A phenylalanine on a helix, flanked in sequence by a lysine and an isoleucine, is the most distinctive residue of this site, offering an aromatic ring among charged and polar neighbors. It belongs to the target, a HicA family toxin from a type II toxin-antitoxin system of the Patescibacteria group.

Target sequence: MGEYADVKRKKILRMLEWLKTQSGFSVDNGGDHQWVIRHIAWKRPFPISFKHEVMNKFILKELVGKIVATGVCTKEQFDEHLK

Starting minibinder, 94 residues: SKKAAEAANAILARLLAAAFALKKGIGTKKVEELLEKGEAEKYLDFENLTEKDVNSPTFQRLFEKRRKKQPKKTQELIKIFLAQMKEFLAGAAQ

Structure prediction before any mutation:
């Protein structure tokens, strides 16, 4: 099944603009099309790369799981920010 | 296209699961049977997957064998998605 199979870079960037306004989160520019997402509860940052227009669904699925685990949102609420 | 991206992700998922099965000591013949039956995904353990697992010679051989069977657009997307996965695994290892 193709959950997150065709999520474009533009939608990821829009979600990151929302995420960096959420308590405990920061989103830093890691350079050329690279972003580093941090949360105070995470033991290490989550780096992501947008060199390509379509995001790898396994990377996105992992990120979604870590975001939802913080309690900032449910998976359903997160998915609204990818629209 | 959406169909090509879905196919590429599905194939990659199965290949990553196969890499993890090989890591756990499941023999290559059995892994190929699991791939053929579409049953490899149950071995996927994304949180324990490492860059070493996707760079092994056995994985690279299975990856190329499966990628070459796909339409050209799907072949290119599989390569791109694997490269993205490798970058993620390298960054996550810190």
């Amino acid at each position: 099944m193709g959950e997150y199979a065709d999520v474009k870079r533009k939608k990821i960037l829009r979600m990151l603009e929302w995420l960096k306004t959420q308590s405990g989160f920061s989103v830093d520019n890691g350079g050329d099309h690279q972003w580093v997402i941090r949360h105070i509860a995470w033991k290490r940052p989550f780096p992501i790369s947008f060199k390509h227009e379509v995001m790898n669904k396994f990377i996105l699925k992992e990120l979604v799981g870590k975001i939802v685990a913080t309690g900032v949102c449910t998976k359903e609420q997160f998915d609204e920010h990818l629209k | 296209s959406k169909k090509a991206a879905e196919a590429a992700n599905a194939i990659l998922a199965r290949l990553l699961a196969a890499a993890f099965a090989l890591k756990k000591g499941i023999g290559t013949k059995k892994v190929e049977e699991l791939l053929e039956k579409g049953e490899a995904e149950k071995y996927l353990d994304f949180e324990n997957l490492t860059e070493k697992d996707v760079n092994s010679p056995t994985f690279q051989r299975l990856f190329e064998k499966r990628r070459k069977k796909q339409p050209k657009k799907t072949q290119e997307l599989i390569k791109i998605f694997l490269a993205q996965m490798k970058e993620f695994l390298a960054g996550a290892a810190q």

All structures and binding effects described here are computed, and none has been measured.

## Design 1: E87T

Here E87T lowers predicted binding. The mutation replaces a glutamate in the binder's sixth helix with a shorter, neutral threonine. Neither version has a reliable placement on the target, so contacts cannot explain the loss. The starting design remains the current lead.

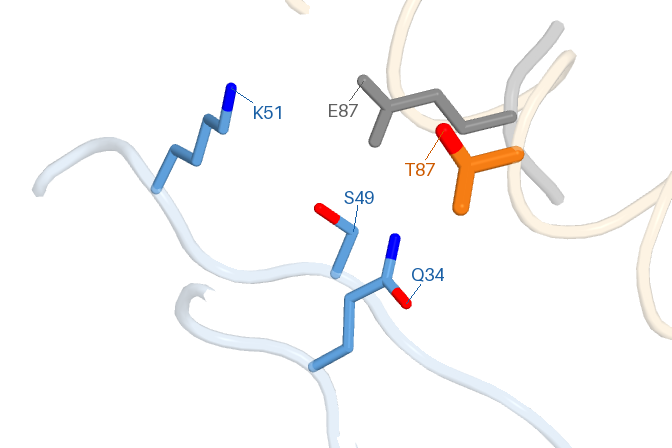
E87T is shown with the old side chain in gray, the new one in orange, and target Q34, S49 and K51 in blue. The close-ups each come from a single predicted structure, whose polar contacts are dashed; the text counts only contacts that most of the models share.

## Design 2: N9L and A92Q

The N9L/A92Q mutant looks like a large improvement in predicted binding. The binder now takes up a well-defined position. In its first helix, L9 rests against target M1, a nonpolar partner better suited to leucine than to asparagine. In its sixth helix, Q92 reaches farther than alanine could, lying against target R44 and P47 and hydrogen bonding to R44 and the backbone of P45.

Either mutation, or both, could be responsible. Both are carried forward in the current lead.

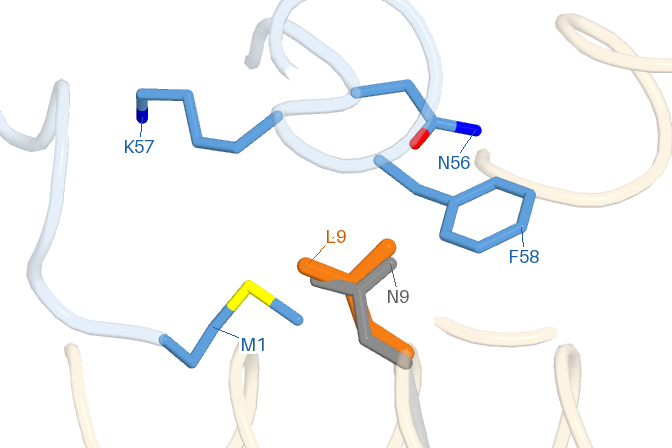
N9L is shown near target M1, N56, K57 and F58, with the old binder laid onto the new pose.

## Design 3: E87K

In this model, E87K appears to leave the binder far worse at binding the target. In the current lead, E87 lies against target H52 and hydrogen bonds to it. Lysine reverses the charge and cannot accept a hydrogen bond, which may be why the binder no longer docks convincingly. E87 stays.

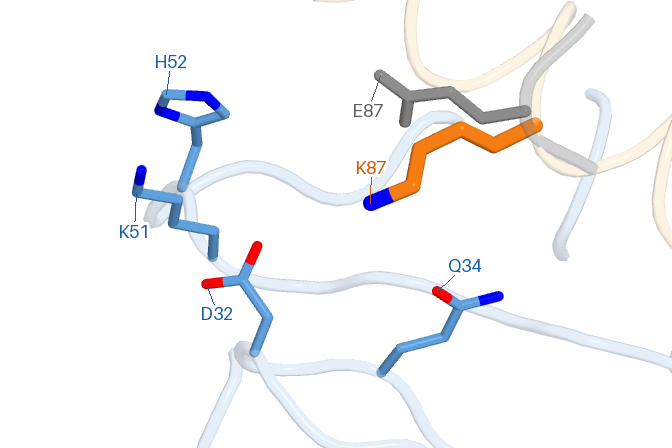
E87K is shown with target D32, Q34, K51 and H52.

## Design 4: F46P

The F46P variant shows essentially unchanged predicted binding. Binder F46 sits in a loop, touching target F58 and E62 and making a backbone hydrogen bond to target R44. Proline gives up the F58 contact but keeps the others, while binder L9 gains contact with target N56. The aromatic ring seems dispensable, but the mutation is not adopted.

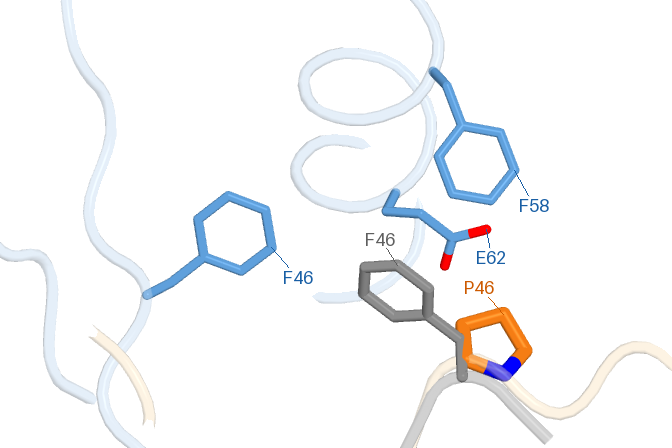
Binder F46P is shown with the target's F46, F58 and E62.

## Design 5: E47Q and F88Y

Here E47Q and F88Y together sharply lower predicted binding. In the current lead, loop residue E47 forms a salt bridge with target K66 and a backbone hydrogen bond to target R44. F88, in the sixth helix, nestles against target F46, P47 and I59.

Glutamine removes the charge, tyrosine brings a hydroxyl to a nonpolar patch, and the binder loses its defined position. Either change could be at fault, and neither is kept.

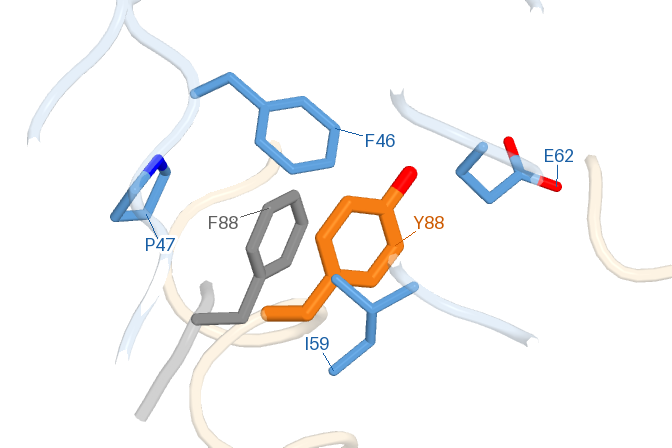
F88Y is shown with target F46, P47, I59 and E62.

## Design 6: F46Y and F81Y

Honestly, the F46Y/F81Y mutant looks like a large step backward in the prediction. Binder F46 normally meets target F58 and E62, while F81, in the sixth helix, lies against target V54 and N56 and makes a backbone hydrogen bond to N56. With a hydroxyl on each ring, no dependable pose emerges. One or both sites may lack room or a partner for the polar group. The current lead stands.

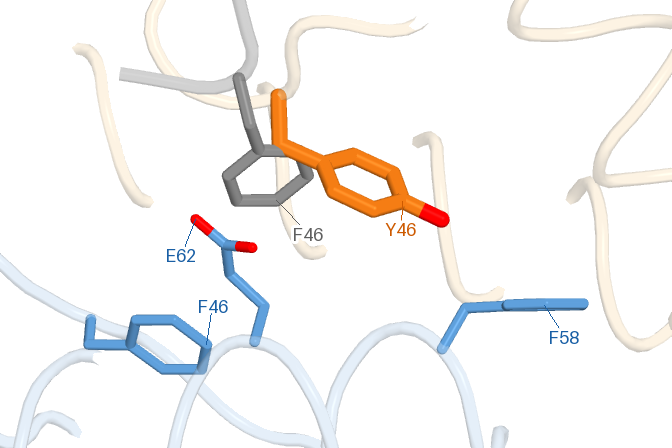
Binder F46Y is shown with target F46, F58 and E62.

## Design 7: L9I and F88Y

In this model, L9I with F88Y appears to leave the binder much worse at binding. Isoleucine moves a branch closer to the backbone where L9 touches target M1, and tyrosine again alters the ring facing target F46, P47 and I59. The binder's placement becomes uncertain, and both mutations are dropped. F88Y is shared with design 5, which casts suspicion on its hydroxyl, although neither design isolates it.

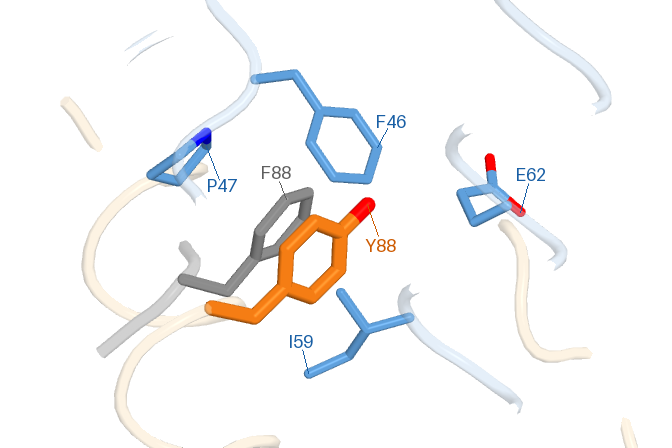
F88Y is shown beside target F46, P47, I59 and E62.

## Design 8: F46Y

The F46Y variant shows poorer predicted binding. Tyrosine still touches target F58 and E62, but the backbone hydrogen bond to target R44 disappears. The sixth helix changes too: I80 gains contact with target H52, while F81 loses its backbone hydrogen bond to target N56, Q84 its packing against N56, and M85 its contact with target F58.

The hydroxyl may disturb how the binder sits, and it is not kept. The larger loss in design 6 suggests that F81Y does additional harm there.

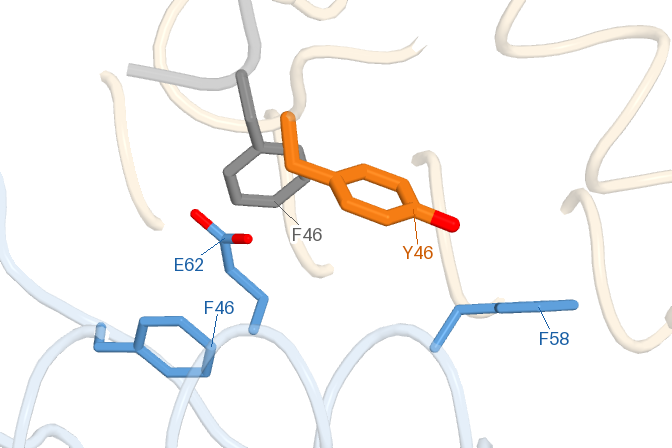
The single binder mutation F46Y is shown with target F46, F58 and E62.

## Design 9: E6A and F46L

Here E6A with F46L keeps predicted binding about steady. E6, in the first helix, only grazes target G2, and alanine has no lasting contact. Leucine preserves the loop's packing against target F58 and E62.

The backbone hydrogen bonds from binder position 46 to target R44 and from binder F81 to target N56 both vanish, so their loss alone probably does not explain the tyrosine result. The current lead is unchanged.

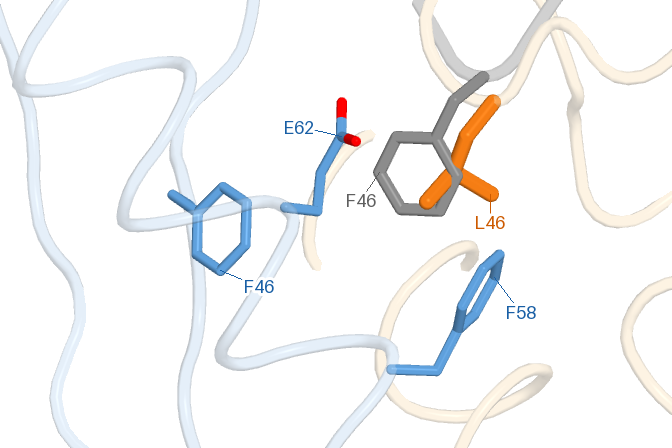
Binder F46L is shown with target F46, F58 and E62.

## Design 10: E6Y

The E6Y mutant looks like a wash for predicted binding. Tyrosine merely brushes target G2, as glutamate does. Glycine offers no side chain for the ring to lie against, and binder position 6 seems peripheral to the interface. E6 stays.

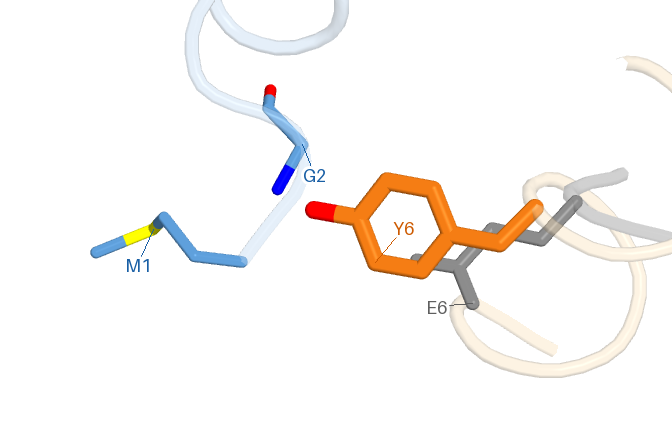
E6Y is shown with target M1 and G2.

## Design 11: A13V

In this model, A13V appears to leave the binder better at binding the target. Alanine in the first helix scarcely reaches target F58, whereas valine packs against it. The added methyl groups probably close a small gap beside the ring and bury more nonpolar surface. V13 joins L9 and Q92 in the current lead.

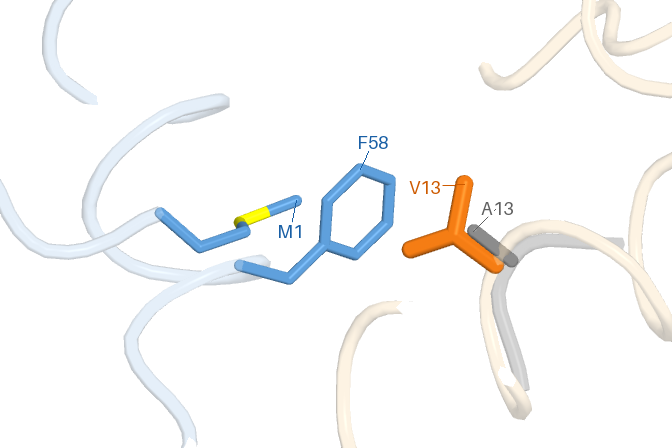
A13V is shown with target M1 and F58.

## Design 12: E47F and L49E

The E47F/L49E variant shows much poorer predicted binding. F47 touches target E62 in place of the salt bridge to target K66, and E49 finds no steady partner. Both loop positions lose their backbone hydrogen bonds to target R44.

The binder shifts: its E6 and L9 meet target A5 and its L35 meets target F58, while its L44 leaves F58 and its F46 leaves both F58 and E62. The new packing apparently cannot replace the loop's original attachments, and neither mutation is kept.

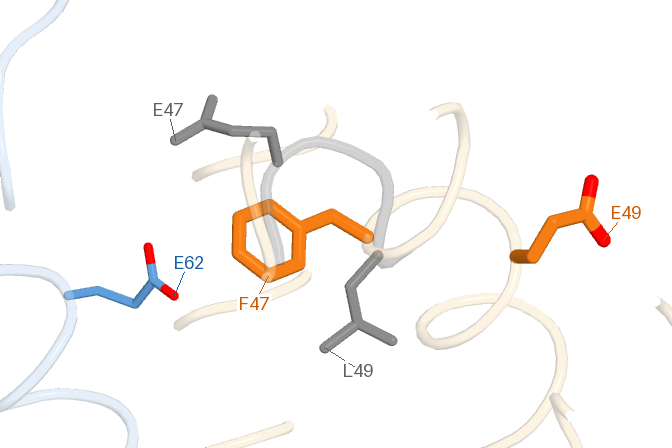
E47F and L49E are shown with target E62, with the old binder laid onto the new pose.

## Design 13: F88K

Here F88K greatly lowers predicted binding. A flexible, charged side chain replaces the ring that covers target F46, P47 and I59, and the binder no longer settles into a clear pose. Burying a charge on this nonpolar patch is likely costly, in keeping with the suspicion about tyrosine. F88 stays.

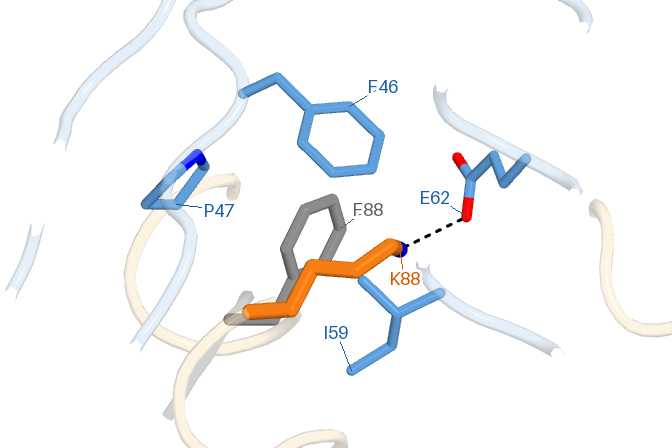
F88K is shown with target F46, P47, I59 and E62.

## Design 14: E47R

Honestly, the E47R mutant looks like a major step backward in predicted binding. E47 lies against target K66 and pairs with its positive charge. Arginine would turn that attraction into repulsion, and no reliable pose remains. A need for negative charge here would also fit the paired designs containing E47Q and E47F. The current lead keeps E47.

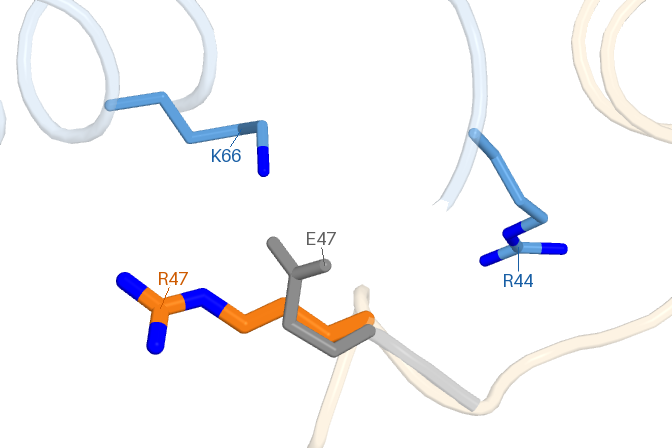
E47R is shown with target R44 and K66, with the variant laid onto the earlier design's pose.

## Design 15: L12M and I80L

In this model, L12M with I80L appears to leave the binder better at binding. In the first helix, L12 only skims target N56, while the longer, flexible methionine lies against both N56 and F58. In the sixth helix, I80 has no steady partner, but leucine reaches target H52. Binder L77 loses contact with target V54.

Both mutations reshape a nonpolar side chain and may improve the fit, though their shares cannot be separated. Both enter the current lead.

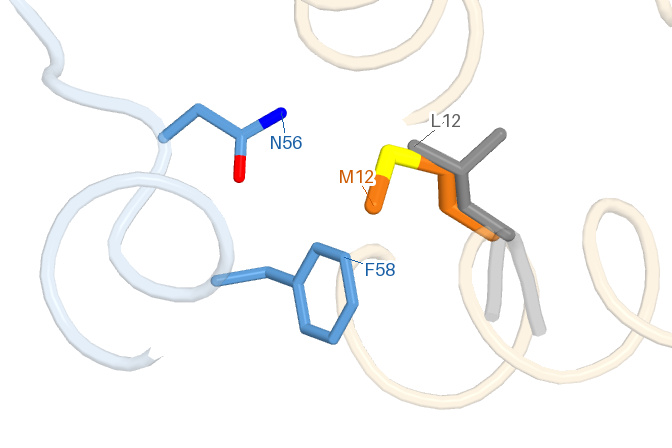
L12M is shown with target N56 and F58.

## Design 16: A5E and F20Q

The A5E/F20Q variant shows better predicted binding. Both positions lie in the first helix. A5 has no lasting target contact, but E5 forms a salt bridge with target K57, while position 20 makes no steady contact either way. Elsewhere, binder K2 pairs with target D6, binder F46 meets target F46, and binder L9 loses contact with target F58.

The new charge pairs plausibly explain the gain, although an indirect effect of F20Q cannot be excluded. Both mutations are kept.

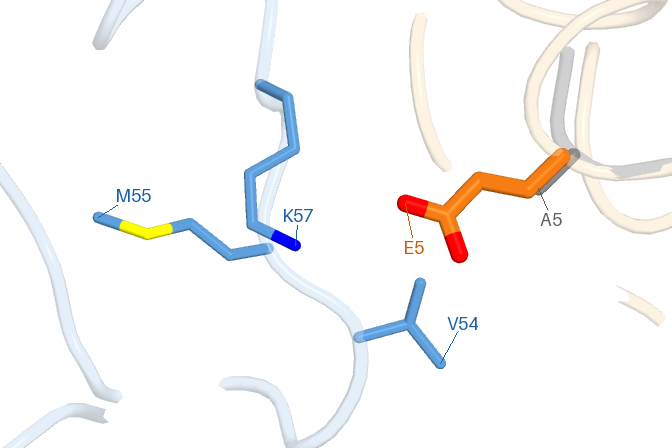
A5E is shown with target V54, M55 and K57.

## The final design and what the target favors

Design 16 is the best overall, carrying A5E, N9L, L12M, A13V, F20Q, I80L and A92Q. It has a confidently modelled interface and is predicted to bind far better than the starting design.

Final sequence: SKKAEEAALAIMVRLLAAAQALKKGIGTKKVEELLEKGEAEKYLDFENLTEKDVNSPTFQRLFEKRRKKQPKKTQELIKLFLAQMKEFLAGQAQ

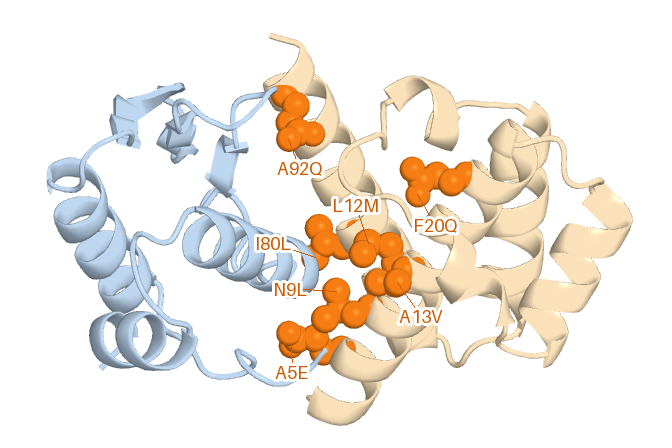
The final complex is shown with the target in pale blue, the binder in pale orange, and side chains that differ from the start as orange spheres.

The predictions favor a binder that surrounds target F58 with nonpolar side chains, here M12, V13, L44, F46 and M85, with valine at 13 the one gain isolated by a single mutation. Along the sixth helix, they favor F88 against target F46, P47 and I59, and a hydrogen bond acceptor, E87, facing target H52. In the loop, they favor an acidic E47 opposite target K66, with the backbone at 47 and 49 bonding to target R44.

Evidence from paired mutations also supports leucine at binder positions 9 and 80, phenylalanine at 81, glutamine at 92 for hydrogen bonds to target R44 and P45, and glutamate at 5 opposite target K57.

Binder position 6 appears tolerant, and 46 accepts nonpolar proline or leucine. The predictions disfavor tyrosine at 46 and probably at 81 and 88, and they strongly disfavor positive charge at 47, 87 or 88.